The target is a SufE family protein from Chloroflexota.

Target sequence: MSDAQAPLPAPLQAIIDDFRDMSREEKLETLLEFSEQLPALPAPLRASAPLERVDECATPVDIAFELRDRQIFFHFDIPPESPTVRGFAEILRQGLNGLEPKEIVRLPNDIYYRMGLQSALSPQRLNGVHFMVVHLKLVAARGLAQLGQ

Starting minibinder: FDELMAKIATKFRTEEEIIEELSKNLSPELVRRIVDAYENSPQRGKFSPAEHFVVLAVDEARAAEAEAAQ

A model of the two together, with the target as the first chain:
């Protein structure tokens, strides 16, 4: 087994495995279902936490995080007009929330490829979801710094 | 490796300090890759050096492992 195929966190891997088996149409429908689950960024967090903008994404994507007992919890602010990006963000939220920052930093940047989204989404959307992961890892590195004092 | 990343994230502020610590713990070839990635990163300046180097060190170590496994 190549280390290039290192396993993802189990909750995320389970979602990714489900996607790999889907047709293009099923993938898009599932992304829409996830997009409907994405909670709004909580108002107290918007007021008190710095937001990380994913500048490379054409859709406005802001990321915030909370740390509790060495666990990281992500929150996203993404407009409803962008359901595929919102759906991807909710998948990341469900798959990654509650993990330690070091587990997030270790993520591969090509999660969308492991889901088979390269055949379902436009190049613009693929670029956006790629950089969402890049920025999540940078946010997690900030969380690592806070945990290590 | 995880301990090194935690140390980089918390104890160092400058590029020079971080590169020195990486050089103490990693092969010269891997350090060169990490520094090159940092210098060429479009995210440079947006994040602190410590935040940035942690992510790049993990990414480059993963890439080097994948190349060795081929």
């Amino acid at each position: 087994m190549s280390d290039a195929q290192a396993p993802l966190p189990a909750p995320l891997q389970a979602i990714i495995d489900d996607f790999r088996d889907m047709s293009r149409e099923e993938k898009l429908e599932t992304l829409l279902e996830f997009s409907e689950q994405l909670p709004a960024l909580p108002a107290p967090l918007r007021a008190s936490a710095p937001l990380e903008r994913v500048d490379e994404c054409a859709t406005p994507v802001d990321i915030a995080f909370e740390l509790r007992d060495r666990q990281i919890f992500f929150h996203f602010d993404i407009p409803p007009e962008s359901p595929t990006v919102r759906g991807f963000a909710e998948i990341l939220r469900q798959g990654l929330n509650g993990l330690e920052p070091k587990e997030i930093v270790r993520l591969p940047n090509d999660i969308y490829y492991r889901m088979g989204l390269q055949s379902a989404l436009s190049p613009q959307r693929l670029n956006g979801v790629h950089f969402m992961v890049v920025h999540l890892k940078l946010v997690a590195a900030r969380g690592l710094a806070q945990l290590g004092q | 490796f995880d301990e090194l990343m935690a140390k980089i994230a918390t104890k160092f502020r400058t590029e020079e300090e971080i590169i020195e610590e990486l050089s103490k713990n990693l092969s010269p070839e891997l350090v060169r890759r990490i520094v090159d990635a940092y210098e060429n990163s479009p995210q440079r300046g947006k994040f602190s050096p410590a935040e940035h180097f942690v992510v790049l060190a993990v990414d480059e170590a993963r890439a080097a492992e994948a190349e060795a496994a081929q």

All structures here are computed, and every effect on binding is a prediction drawn from the modelled interface, not a measurement.

Round 1 swaps D59N, in the binder's fourth helix, and the calculation strongly disfavors it. D59 hydrogen-bonds to target N109 and forms a salt bridge with target K137. With asparagine, similar in size but neutral, no reliable binding pose emerges, which suggests that the negative charge matters. The starting design remains the parent sequence.

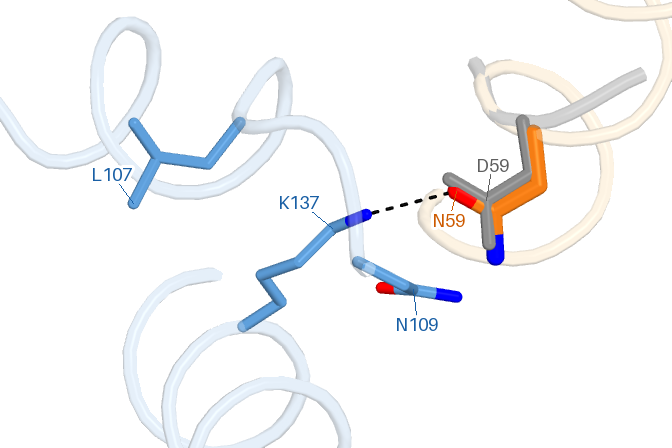
D59N beside target L107, N109 and K137, with the old side chain in gray, the new one in orange and target residues in blue. The close-ups each come from a single predicted structure, whose polar contacts are dashed; the text goes by what most predictions agree on, which may be fewer bonds.

Round 2 pairs E51A with E65A, both in helix 4, and is disfavored. E51 rests against target A141 and R142 and makes a salt bridge with that arginine, while E65 has no lasting partner. The double alanine variant cannot be placed with confidence. Losing the bridge is the likelier cause, though the swaps are not separated.

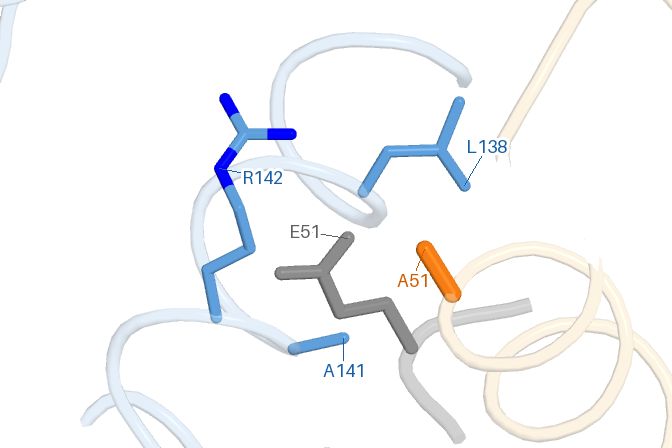
E51A near target L138, A141 and R142.

In round 3, Q43F and V58Y together are favored. The binder's loop residue Q43 hydrogen-bonds to target E56 and touches L138, whereas phenylalanine spreads across target E56, F131, V134, H135 and L138. In helix 4, tyrosine keeps valine's contacts with target V105 and R106. Covering a largely hydrophobic patch may outweigh the lost polar contacts, including binder K46's links to target E52 and the R53 backbone, but neither swap can claim the credit alone. Both enter the parent sequence.

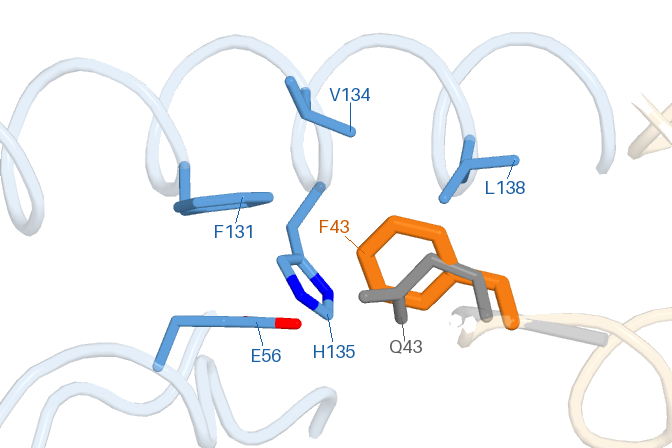
Q43F among target E56, F131, V134, H135 and L138.

Round 4 tries F1M at the binder's N-terminus, and the calculation favors it. Neither side chain holds a steady contact with the target. Binder K46 regains its links to target E52 and the R53 backbone, but the contacts do not show why. M1 is kept.

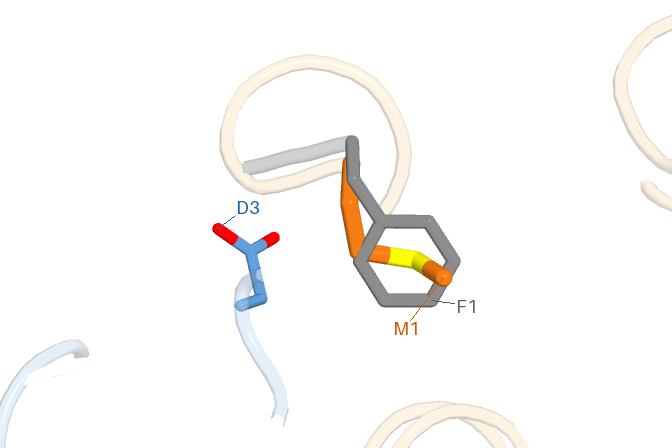
F1M with target D3.

A69M, in round 5, leaves the prediction essentially unchanged. At the end of helix 4, alanine only grazes target Q5, and the longer methionine finds no regular partner. The swap is not kept.

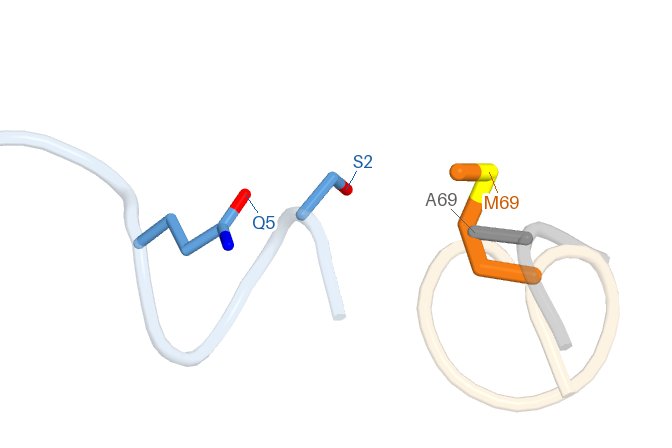
A69M near target S2 and Q5.

Round 6 combines V54L and D59E in helix 4 and is heavily disfavored. Valine just brushes target V105 and L144, while leucine settles against A141 and L144. Glutamate preserves the bonds to target N109 and K137. However, binder A9 and T10 lose contact with target A145, and binder R62 comes near the like-charged target R114. The longer side chains may nudge the helices out of position, and either could be responsible.

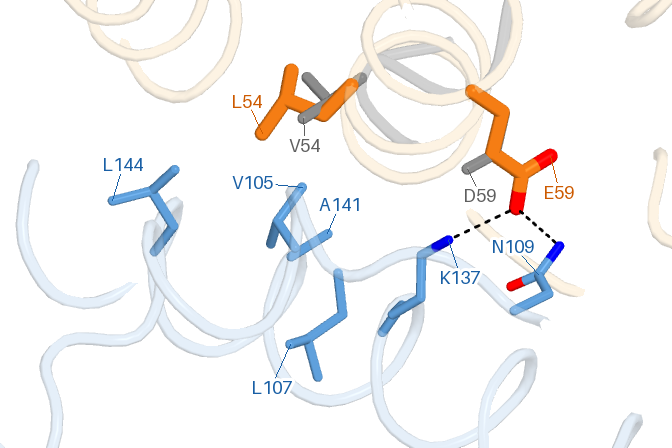
V54L and D59E with target V105, N109, K137, A141 and L144.

The calculation disfavors round 7's E51Q. Glutamine still lies against target A141 and adds a hydrogen bond to the L138 backbone, but the salt bridge to R142 is gone. The binder's loop also loosens, with F43 leaving target L138 and K46 letting go of E52 and the R53 backbone. A neutral hydrogen bond seems a poor substitute for the charge pair.

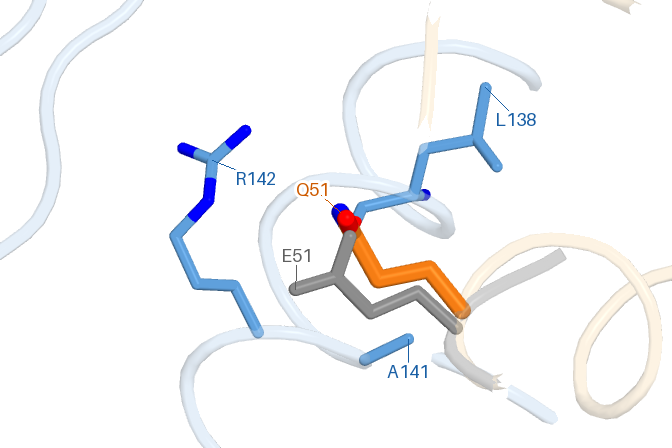
E51Q facing target L138, A141 and R142.

Round 8 makes the loop swap F47M, which is disfavored by a wide margin. Phenylalanine contacts target E52, L138 and R142, and methionine retains only L138. Next door, binder K46 loses its salt bridges to target E52 and D55 and its bond to the R53 backbone. The broad, rigid ring probably braces the loop in a way that a flexible chain cannot.

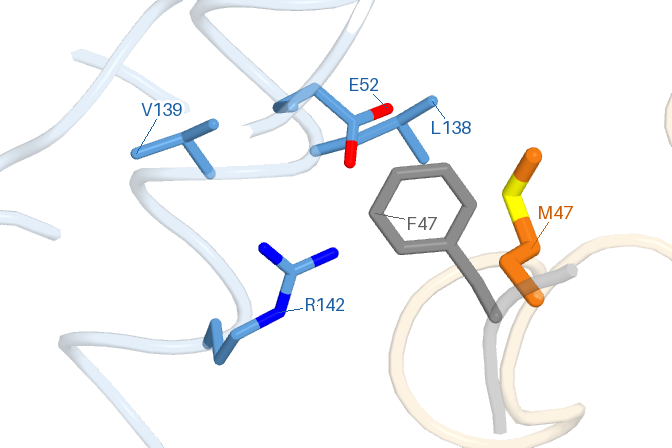
F47M beside target E52, L138, V139 and R142.

In round 9, H52V in the binder's helix 4 is strongly favored. Histidine and valine both merely skim target L138, and the changes elsewhere are losses: binder F43 leaves target E56, and K46 drops its bond to the R53 backbone. The contacts do not explain the gain, although a small hydrophobic residue might fit better within the binder itself. V52 joins the parent sequence.

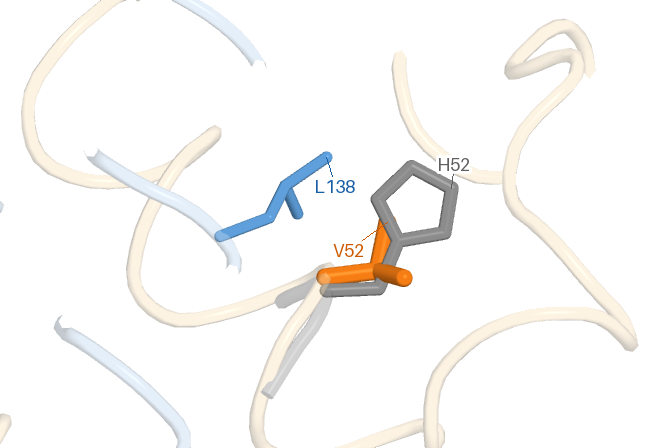
H52V next to target L138.

Round 10 brings K46H and D59K, a pair the calculation strongly disfavors. In the loop, histidine gives up lysine's salt bridges to target E52 and D55. The binder adopts a different pose, in which K59 abandons target N109 and K137 and pairs with E52, close to the positive R142. Removing one complementary charge while reversing another plausibly undoes the original arrangement.

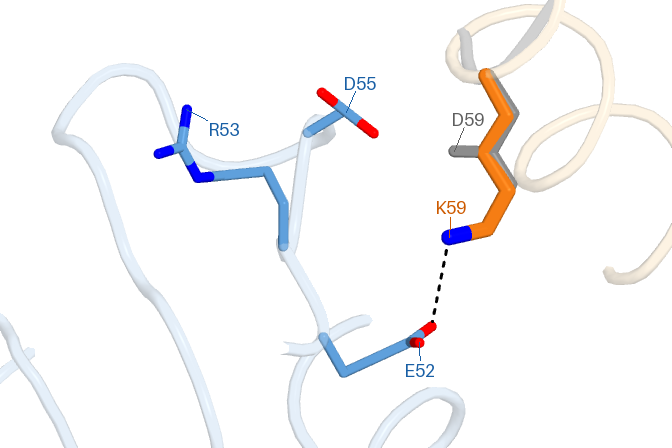
D59K near target E52, R53 and D55, with the old binder laid onto the new pose.

A6E and F12L come together in round 11 and are favored. In helix 1, alanine makes only glancing contact with target L144, whereas glutamate reaches target R70 to form a salt bridge. Binder position 12 has no consistent target contact as either residue. The backbone of binder K46 also gains a hydrogen bond to target R142. The new bridge is an appealing explanation, but it is not tested alone. Both swaps are carried forward.

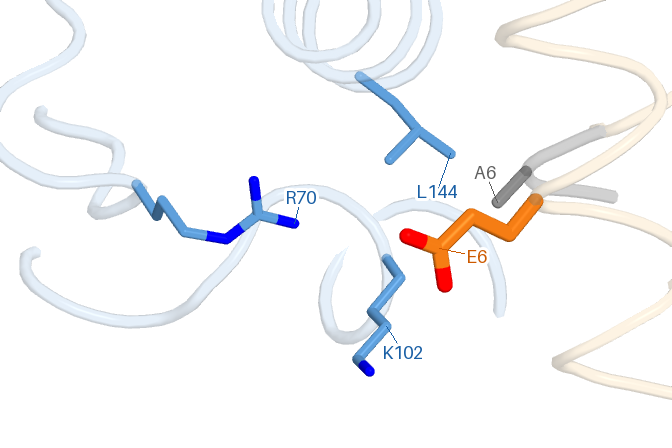
A6E with target R70, K102 and L144.

Round 12 couples F47M with D59P and is sharply disfavored. The ring that meets target E52, L138 and R142 disappears, along with the acid that holds N109 and K137, and no dependable pose results. Proline also tends to disrupt helices, though F47M is already costly by itself.

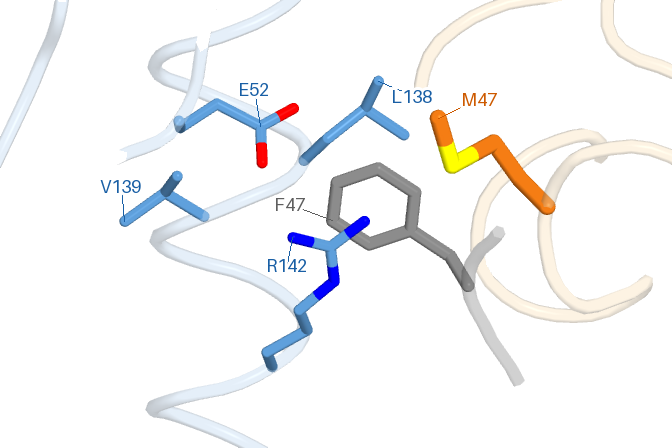
F47M with target E52, L138, V139 and R142.

For round 13, the swaps are E51K and E65Q, and the calculation comes down hard against them. Lysine still lies along target A141 and R142, but puts a positive charge where the salt bridge was. E65, which by now hydrogen-bonds to target S2, becomes a glutamine that scarcely reaches A4. Binder K46 and F47 both lose hold of target R142. The charge reversal is the natural suspect, though E65Q may contribute.

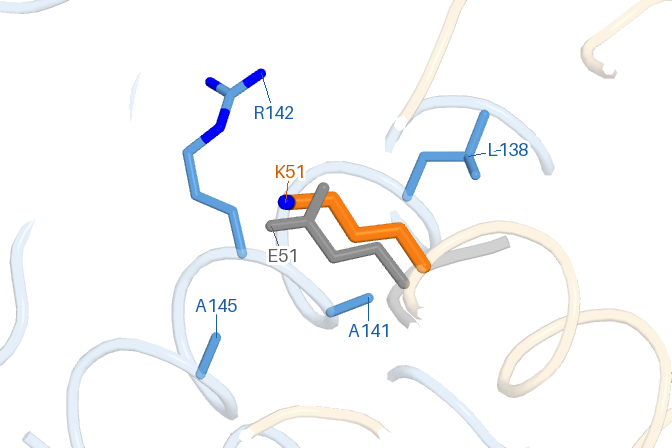
E51K opposite target L138, A141, R142 and A145.

Round 14's Y58W is neither favored nor disfavored. Tryptophan keeps tyrosine's contacts with target V105 and R106 and extends to D3 and A4. The site evidently has room for a larger ring, but the extra contact brings no predicted benefit, so Y58 stays.

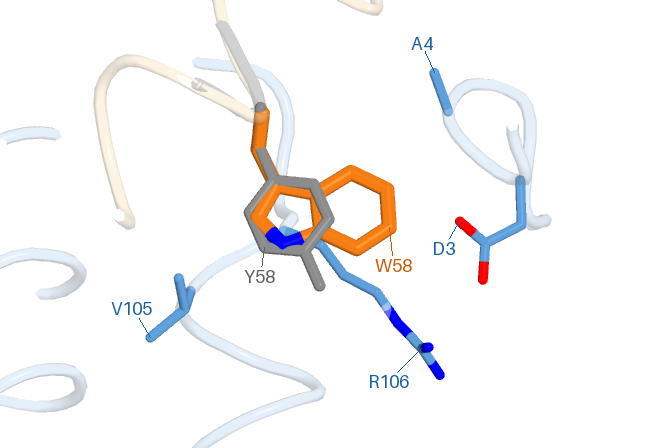
Y58W against target D3, A4, V105 and R106.

Round 15 tests E51W, which is disfavored. The ring covers target A141 and R142 but cannot form glutamate's salt bridge. Binder K46 and F47 again disengage from R142, and E65 loses target S2. Every replacement tried at position 51 removes the negative charge and fares worse, pointing to a need for charge that bulk cannot meet.

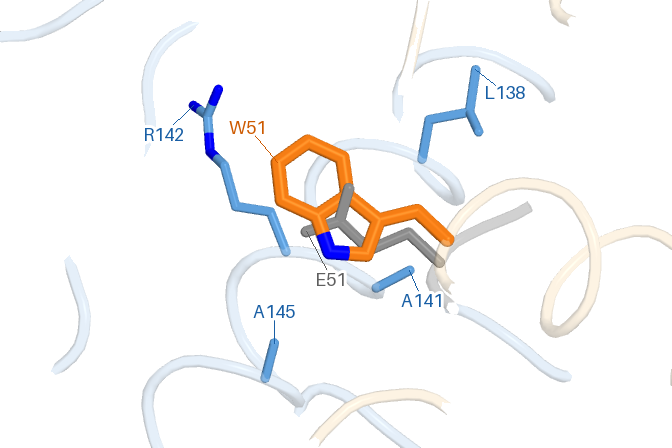
E51W beside target L138, A141, R142 and A145.

With S48E in round 16, the prediction hardly moves. This binder loop position has no steady target partner before or after. Elsewhere, binder F43 picks up target F131 while K46 loses its backbone bond to R142. The parent sequence keeps its serine.

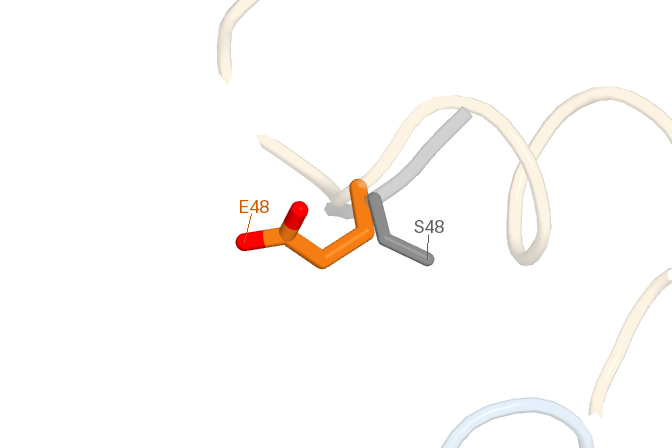
S48E, with no target residue close enough to draw.

Round 17 swaps R62M in helix 4, and the calculation is indifferent. Arginine hydrogen-bonds to the backbone of target R106 and L107 and touches P108, but sits near the positive K137. Methionine loses those bonds, avoids the like charge and rests on target Q5 and P108. These effects may roughly cancel, and R62 is retained.

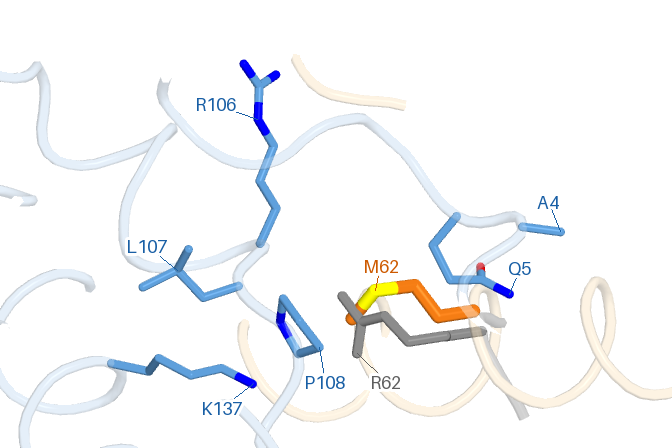
R62M among target Q5, R106, L107, P108 and K137.

In round 18, Y58V plus R62P is disfavored. Valine still meets target V105 and R106, but proline keeps none of arginine's contacts, and binder E65 loses target S2. Because methionine is tolerated at position 62, losing arginine's bonds seems an insufficient explanation. Proline may distort helix 4, the smaller residue at 58 may cost something, or both.

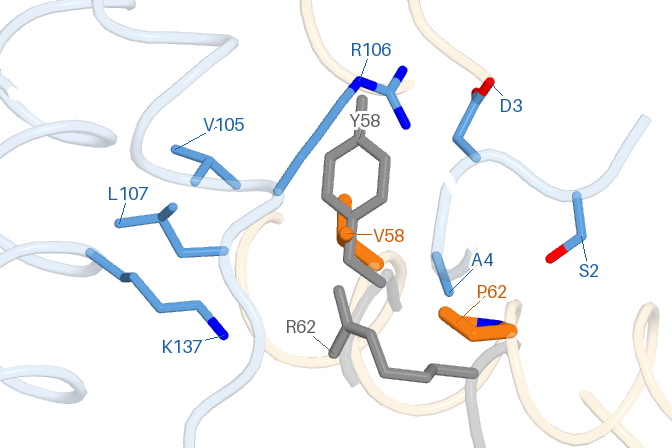
Y58V and R62P near target S2, V105, R106, L107 and K137.

The best design overall is the parent sequence from round 11, carrying F1M, A6E, F12L, Q43F, H52V and V58Y. The calculation strongly favors it over the start and models its interface with confidence.

Final minibinder: MDELMEKIATKLRTEEEIIEELSKNLSPELVRRIVDAYENSPFRGKFSPAEVFVVLAYDEARAAEAEAAQ

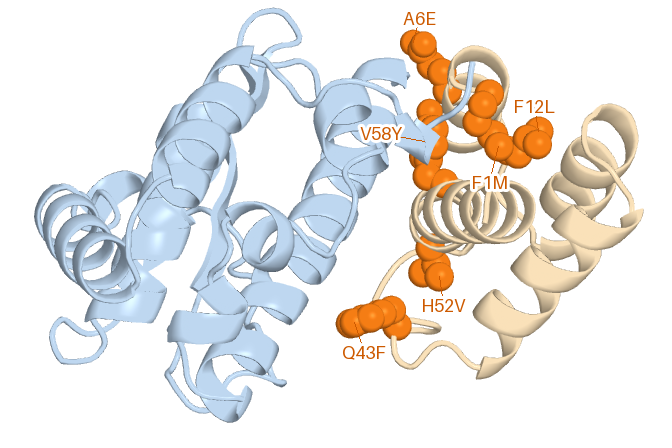
The final complex, with the target in pale blue, the binder in pale orange and side chains that differ from the start as orange spheres.

For this target, the predictions favor hydrophobic contact along the helix bearing L138, framed by matched charges. On the binder, they favor aspartate at 59 for target N109 and K137, glutamate at 51 for target R142, and phenylalanine at 47 against target E52, L138 and R142. Binder V55 lies against target K137 and L138, K46 pairs with target E52 and D55, and D2 with target R106, though none of these is tested alone.

Favored combinations also put phenylalanine at binder position 43 over target V134, H135 and L138, tyrosine at 58 over V105 and R106, where tryptophan does about as well, and glutamate at 6 opposite R70. Valine at binder position 52 and methionine at 1 help for reasons the contacts leave open, while positions 48, 62 and 69 tolerate the single swaps tried. The predictions argue against neutralizing or reversing the acids at 51 and 59, trading the ring at 47 for methionine, lengthening 54 and 59 together, and combinations that put proline in helix 4.